# Designing a minibinder for the strand edge of a DUF2262 protein

The exposed edge of a beta strand poses a particular chemical problem. Its backbone offers hydrogen bonds to almost any strand that lines up with it, but the side chains above and below must also fit together. On this target, a DUF2262 domain-containing protein from Priestia, those side chains mix charged groups with aromatic rings and aliphatic surfaces, so a binder has to accommodate several kinds of chemistry in a small space.

Target sequence: MRYYVMEEDEFDSPSSEEMIYVFEHERKNTWGEIRSLEDFTAKCLFIELRNHYMYQKDAVEDMDVFELEGKLREELSLQEVTGDEWLQLKEEFSEQIKPFIFPDNIIRCAYAYEPDWNDRFFVAETEEKYFGLYWCTTA

Starting minibinder, 64 residues: MELLLELNVGENVIKLFKLKSGDRYILRVKPKKKEPGIRMIEVYEVDSKEEAIEVLKELIIEYA

This is the structural model for those sequences.
């Protein structure tokens, strides 16, 4: 699995209250055991959650990584997104993730969990790849 | 996690890490200098040493 995560830099504007991950996995790629949108989504959720706990240091040392990943996969319930809603998400986030490009020809798209005003995680499947965007803000 | 390798490849630094749990590896690609409009770190996570080597070869070719 490949992903891109925002780097915090003390010389850049500290007013950025957003966190963004862009996740990608080519379906023809033999890396990992990602064979469905659900597998991809569970892996994305795990990566973000693990990275979040790494900033808290204490939680990382006590966590059983394999148990957590398995639990996320078992509890996953994708919330399907319409094509019109996908276009709205694309329009909303395209500028923020440049130079990265939203995939075209979507077979399926969904939220990983119920979206909120400050926290969205949505995923998509094409014939060639899986795509995921995690966005959150504190504002 | 354990740093196994650090390479300078063109304008980038590639680091390879091994995670303590399982047979998992992380490769990170970070520019040596921050460029305008680029705010993201590229990361690869793979589940075998063989996959990590293949990703590393591809990254060296891409960024050399």
């Amino acid at each position: 699995m490949r992903y891109y995560v925002m780097e915090e830099d003390e010389f850049d504007s500290p007013s950025s209250e957003e966190m963004i991950y862009v996740f990608e996995h080519e379906r023809k790629n033999t890396w990992g055991e990602i064979r469905s949108l659900e597998d991809f989504t569970a892996k994305c959720l795990f990566i973000e959650l693990r990275n979040h706990y790494m900033y808290q240091k204490d939680a990382v040392e006590d966590m059983d990584v394999f148990e957590l990943e398995g639990k996320l996969r078992e509890e996953l319930s994708l919330q399907e997104v319409t094509g019109d809603e996908w276009l709205q998400l694309k329009e909303e986030f395209s500028e923020q993730i440049k130079p990265f490009i939203f995939p075209d020809n979507i077979i399926r798209c969904a939220y990983a969990y119920e979206p909120d005003w400050n926290d969205r995680f949505f995923v998509a499947e094409t014939e060639e790849k899986y795509f995921g965007l995690y966005w959150c803000t504190t504002a | 996690m354990e740093l196994l390798l650090e390479l300078n490849v063109g304008e980038n630094v590639i680091k390879l890490f091994k995670l303590k749990s399982g047979d998992r590896y992380i490769l990170r690609v970070k520019p040596k200098k921050k460029e305008p409009g680029i705010r993201m770190i590229e990361v690869y996570e793979v589940d075998s040493k063989e996959e990590a080597i293949e990703v590393l070869k591809e990254l060296i070719i891409e960024y050399a």

All structures and binding outcomes here are a model's predictions, not measurements.

In the starting design, the binder's fourth strand runs antiparallel to the target's N-terminal strand. Binder R39, I41, V43 and E45 make backbone hydrogen bonds with target E7, V5, Y3 and M1, respectively. Each candidate carries replacements chosen by a script, and is built from and compared with the current lead, the best design so far.

## The paired strand and its surroundings

V43I, in the binder's fourth strand, leaves predicted binding essentially unchanged. Both valine and isoleucine make the backbone hydrogen bond to target Y3 and rest against that residue. The extra carbon seems to fit without adding anything useful, and the starting design remains the current lead.

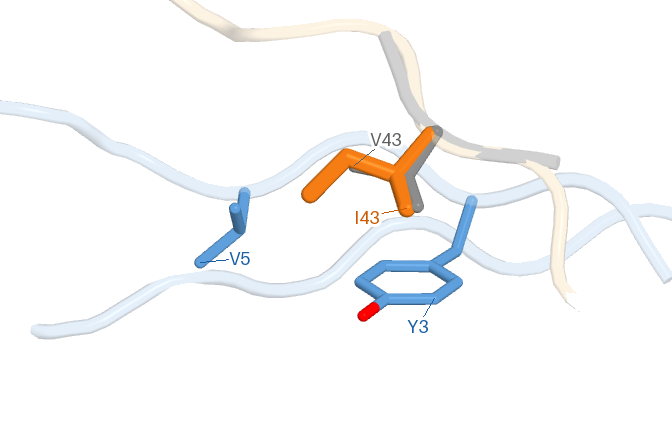
V43I beside target Y3 and V5, with the old side chain in gray, the new one in orange and target residues in blue. The close-ups each come from a single predicted structure, whose polar contacts are dashed; the description keeps to bonds found in a majority of the models.

G22P and E45K together are predicted to weaken binding. Binder G22, in a loop, only grazes target F66, whereas E45 pairs with the backbone of target M1, hydrogen-bonds to Y3, lies against Y3 and I47, and forms a salt bridge with R50. The model cannot place this candidate reliably. A lysine facing that arginine is a plausible cause, though proline may also strain the loop.

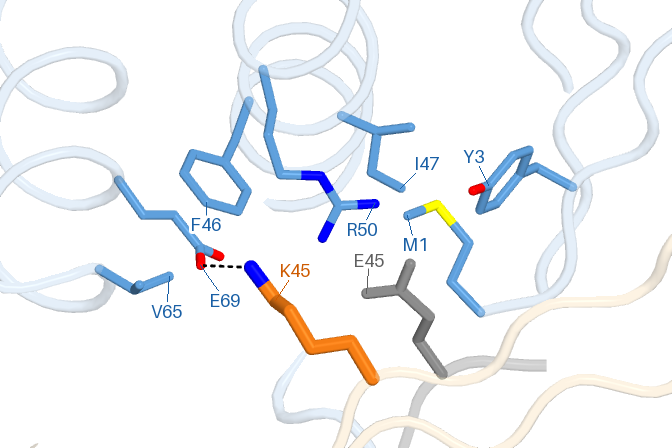
E45K with nearby target residues, including M1, Y3, I47 and R50.

With the loop replacement R24D, predicted binding stays about the same. The arginine forms a salt bridge with target E69 but also sits near the positive target K43, while aspartate has no lasting contact. An attraction and a repulsion disappear together and may cancel. Elsewhere, binder D47 trades its salt bridge with target K43 for a hydrogen bond to the target G32 backbone, and binder V55 leaves target W31. The current lead keeps R24.

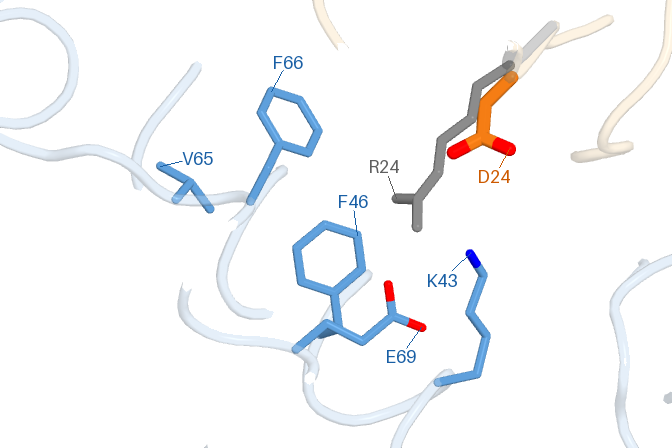
R24D and target K43, F46, V65, F66 and E69.

K34E, another charge reversal in a loop, makes no clear difference to predicted binding and is set aside. Either side chain only brushes target D9, perhaps too lightly for charge to matter. Binder I38 picks up a contact with target E8, to no evident benefit.

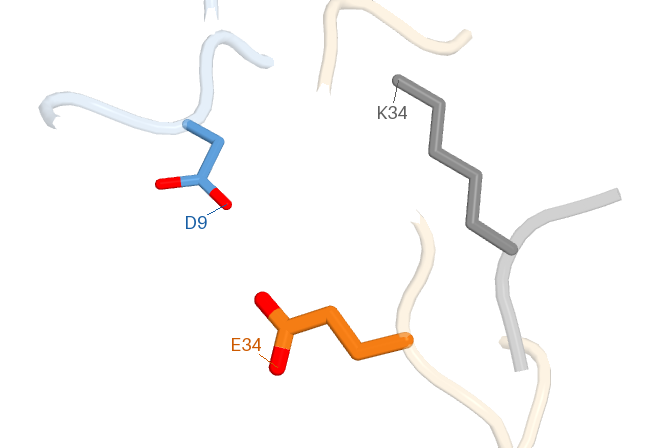
K34E near target D9, with the old binder laid onto the new pose.

E58D, in the binder's helix, also leaves predicted binding where it was. Neither acid has a steady contact with the target, and the replacement is not kept.

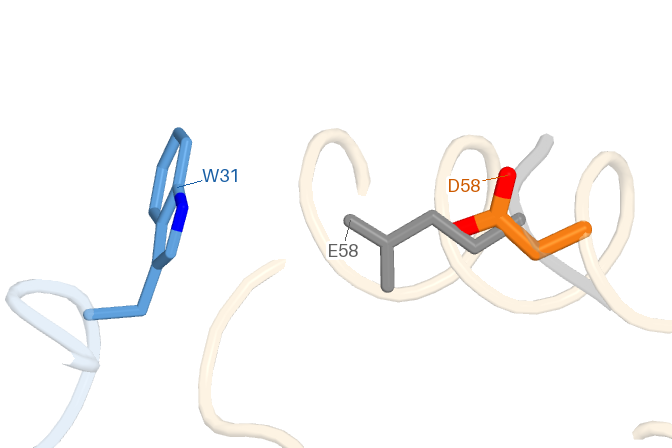
E58D shown with target W31.

## The middle of the fourth strand

I41R reduces predicted binding. Binder I41 pairs with the backbone of target V5 and leans on target E7. Arginine might look like a natural partner for that glutamate, but the candidate has no dependable bound structure. One inference is that a long, flexible, charged side chain suits this strand position less well than a compact, branched one.

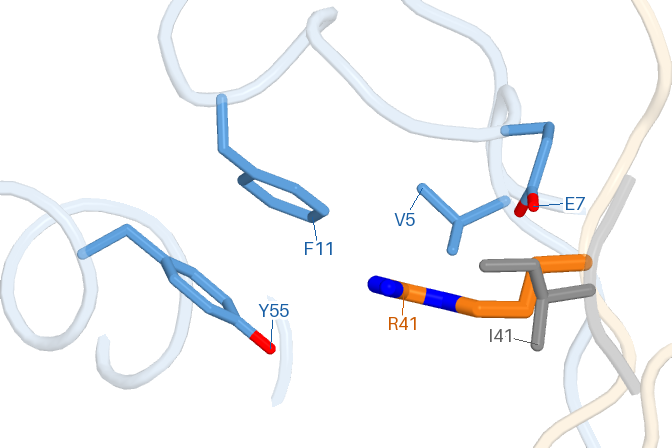
I41R among target V5, E7, F11 and Y55.

M40I is predicted to strengthen binding, and this candidate becomes the current lead. Methionine touches target Y4, V5, M6 and F100, and isoleucine keeps all but V5. Binder I38 gains a contact with target E8, while the salt bridges from binder K30 to target E7 and binder D47 to target K43 disappear. Isoleucine branches at its beta carbon, a shape that favors strands, so it may steady the backbone while still covering this hydrophobic patch.

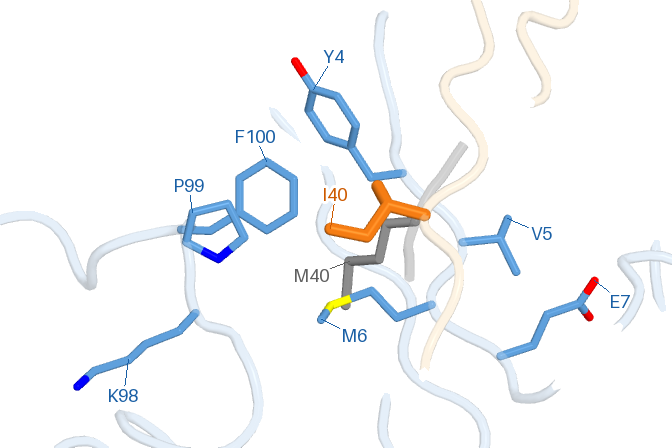
M40I with surrounding target residues, including Y4, M6 and F100.

E42W sharply reduces predicted binding. The glutamate lies against target Y4, and with tryptophan the model finds no trustworthy arrangement of the two proteins. An aromatic neighbor does not guarantee useful stacking, and the large ring may simply crowd the paired strands.

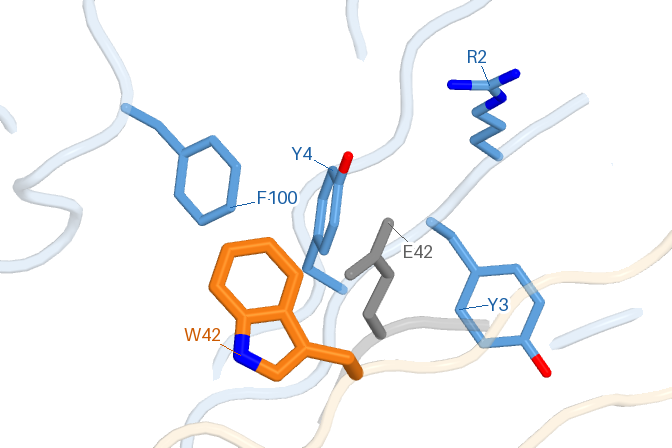
E42W beside target R2, Y3, Y4 and F100.

Combining R39E with E45I is predicted to weaken binding. Binder R39 pairs with the backbone of target E7 and touches target D9, so glutamate would bring negative charge to an acidic stretch. At the strand's other end, isoleucine cannot reproduce the polar side-chain bonds from binder E45 to target Y3 and R50. Either could be responsible, and the modelled complex is too uncertain to show new contacts.

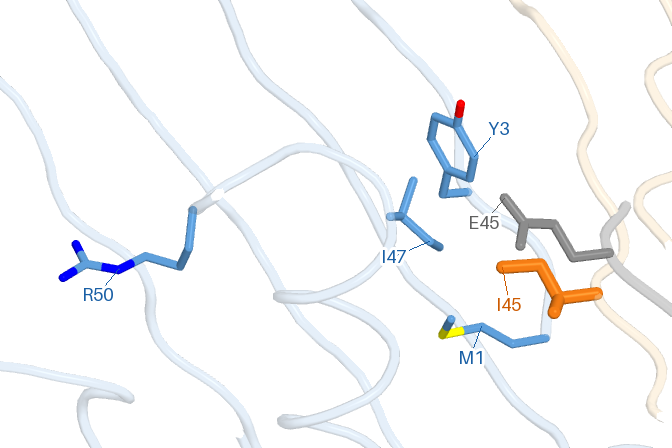
E45I with target M1, Y3, I47 and R50.

Predicted binding falls with I41K. In the current lead, the isoleucine's only steady contact is its backbone bond to target V5, and the lysine candidate cannot be positioned with confidence. Together with I41R, this suggests that long, positive side chains fit poorly here, despite the nearby target E7.

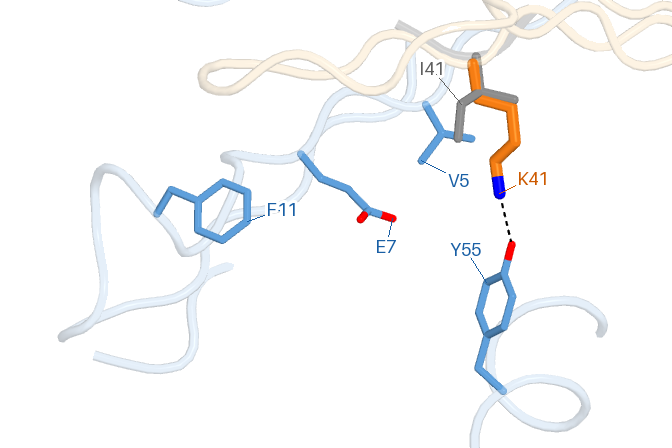
I41K among target V5, E7, F11 and Y55.

## The flanking loops and the target's N-terminal end

D23F, D47Q and V55I together leave predicted binding about level. In the binder's loops, F23 just reaches target F66 where aspartate had no steady partner, and Q47 rests on target E33 instead of hydrogen-bonding to the target G32 backbone. Binder V46 and helix position 55 both lose touch with target W31. Gains and losses may offset each other, and none of the replacements is carried forward.

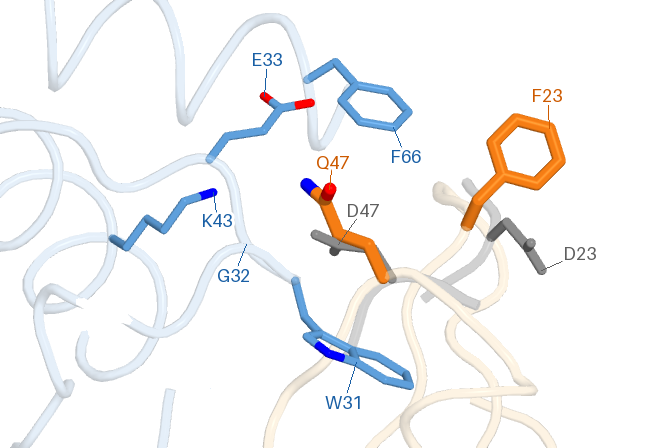
D47Q and D23F with target W31, G32, E33, K43 and F66.

S21D has no appreciable effect on predicted binding. This loop serine touches target V65, and aspartate extends the contact to target F66. Binder R39 also settles against target E7, while binder V46 parts from target W31. The reshuffle brings no net advantage, so S21 stays.

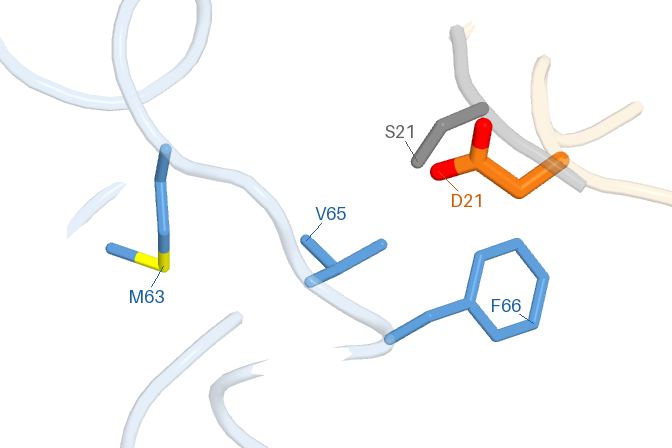
S21D near target M63, V65 and F66.

With L19F, I41T and Y44D, predicted binding is improved, and all three enter the current lead. In a loop, binder F19 lies against target R50, which leucine hardly reached. On the strand, T41 preserves the backbone bond to target V5. Binder D44 keeps tyrosine's contact with target R2 and adds a salt bridge, and binder E42 now touches and salt-bridges the same arginine. Better charge matching and an aromatic ring against an arginine are both plausible contributors, but their effects cannot be separated from each other or from the threonine's.

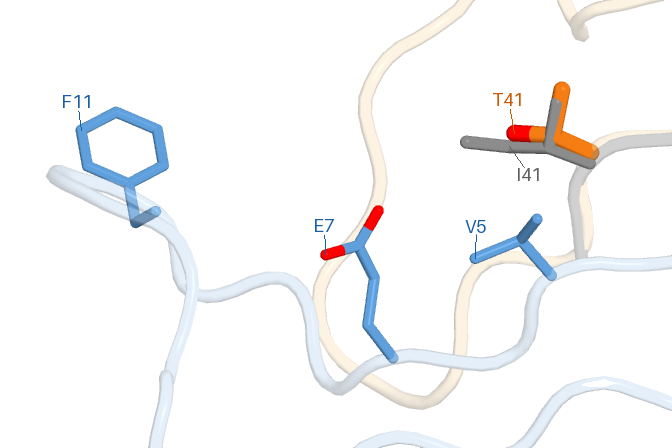
I41T beside target V5, E7 and F11.

E45W is predicted to weaken binding greatly. The glutamate pairs with target M1, contacts Y3 and I47 and salt-bridges R50, whereas the tryptophan candidate yields no reliable complex. Because this replacement comes alone, it shows that binder position 45 itself matters to the prediction. Lost charge, added bulk or both could explain it.

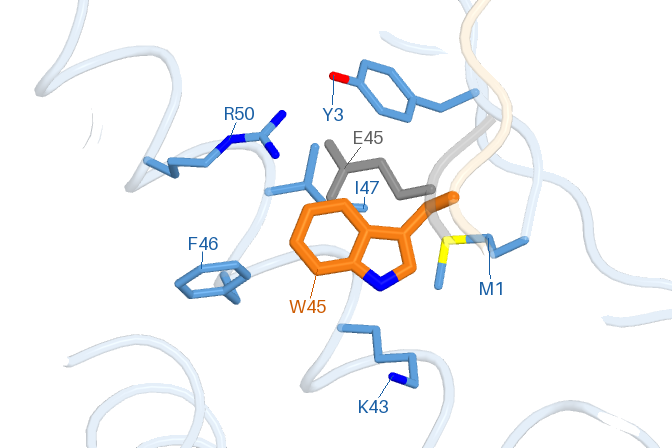
E45W with target residues including M1, Y3, I47 and R50.

S21H, T41N and E42I together cause a large drop in predicted binding. Binder H21 rests on target D62, where serine only skimmed D62 and M63, and binder N41 retains the backbone bond to target V5. Binder I42 still touches target R2 and Y4 but cannot form the salt bridge, and binder I38 loses target E8. These modest changes do not readily explain so large a drop. Asparagine's low preference for strands may contribute, but no replacement is isolated.

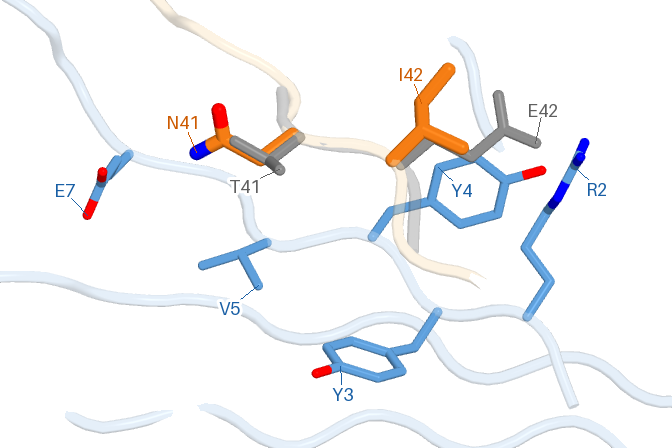
E42I and T41N with target R2, Y3, Y4, V5 and E7.

E11K with E42T is predicted to strengthen binding, and both join the current lead. Binder position 11, in a loop, has no steady target contact before or after. Binder T42 keeps glutamate's contacts with target R2 and Y4 while giving up the salt bridge, so that bridge appears dispensable. A small, polar, strand-favoring threonine may fit well here. Both replacements also make the binder less negative, which could help against an acidic target.

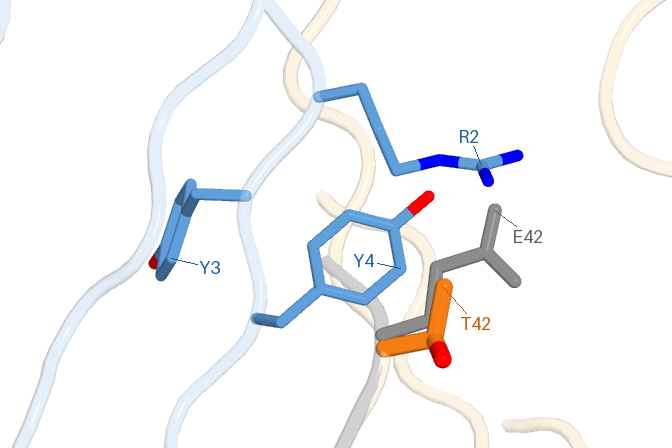
E42T beside target R2, Y3 and Y4.

## The rim of the interface

V46F, at the end of the fourth strand, lowers predicted binding. Valine sits against target W31, while the larger phenylalanine scarcely meets it. The ring probably cannot adopt valine's compact fit, and V46 stays.

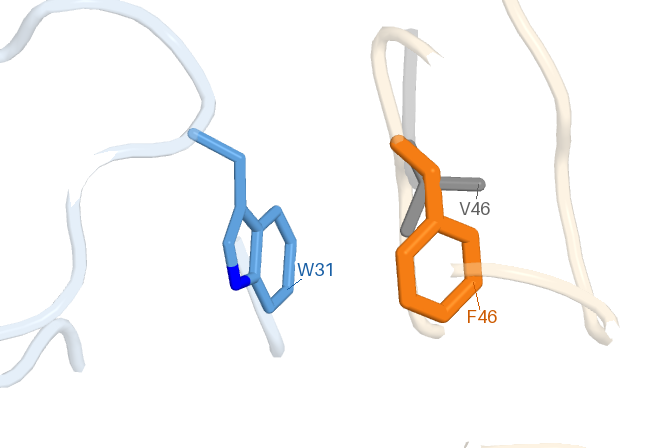
V46F next to target W31.

Predicted binding improves with K30E, in the binder's third strand, making this candidate the current lead. By this stage the lysine has no steady target contact, and neither does the glutamate. Binder K34 shifts from target D9 to F11, and binder I38 gains a contact with target E7. The effect may be indirect, through the neighboring loop, but the contacts do not establish a cause.

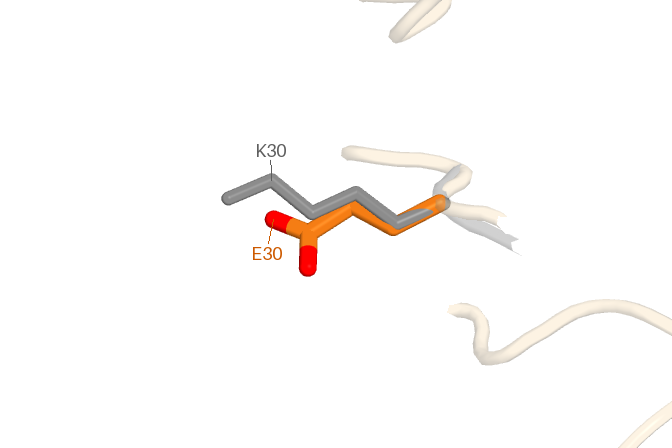
K30E, with no target residue close enough to be drawn.

V55T, in the helix, leaves predicted binding essentially unchanged and is not adopted. Neither side chain holds a contact with the target in this design, which may be why the added hydroxyl matters little.

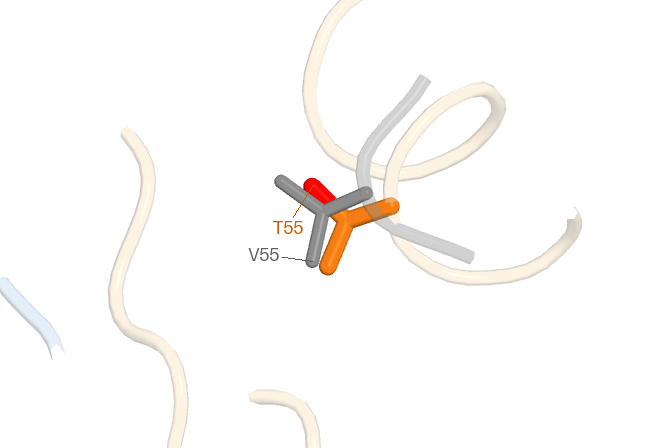
V55T, with no target residue near enough to appear.

## The whole interface

The best design carries E11K, L19F, K30E, M40I, I41T, E42T and Y44D, and its predicted binding is far stronger than the starting design's. Its interface is modelled with confidence, though whether it really binds is unknown.

Final sequence: MELLLELNVGKNVIKLFKFKSGDRYILRVEPKKKEPGIRITTVDEVDSKEEAIEVLKELIIEYA

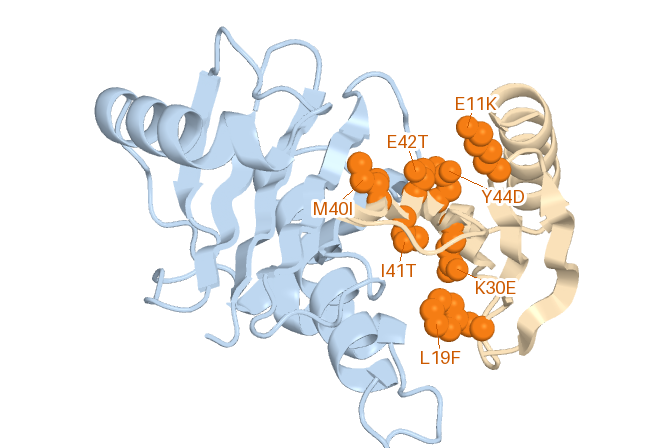
The final complex, with the target in pale blue, the binder in pale orange and side chains that differ from the start as orange spheres.

The predictions favor a binder whose strand, at positions 39 to 45, pairs with the target's N-terminal strand and has compact, beta-branched side chains in the middle. Isoleucine at 40 covers target Y4, M6 and F100 and improves predicted binding by itself. Isoleucine or threonine suits 41, and valine or isoleucine suits 43. Threonine at 42 belongs to a favored pair of replacements.

Toward the strand's ends, the favored design matches the target's charges: binder R39 meets target D9, D44 meets target R2, and E45 meets target R50 while hydrogen-bonding to target Y3. Around the strand, the predictions prefer valine to phenylalanine at binder position 46, and glutamate to lysine at 30. Binder F19 adds a ring against target R50, although, like D44, it is never tested alone.

The predictions argue against long, positive side chains at binder position 41, bulky aromatics at 42, 45 or 46, and giving up E45, since every candidate without that glutamate has reduced predicted binding.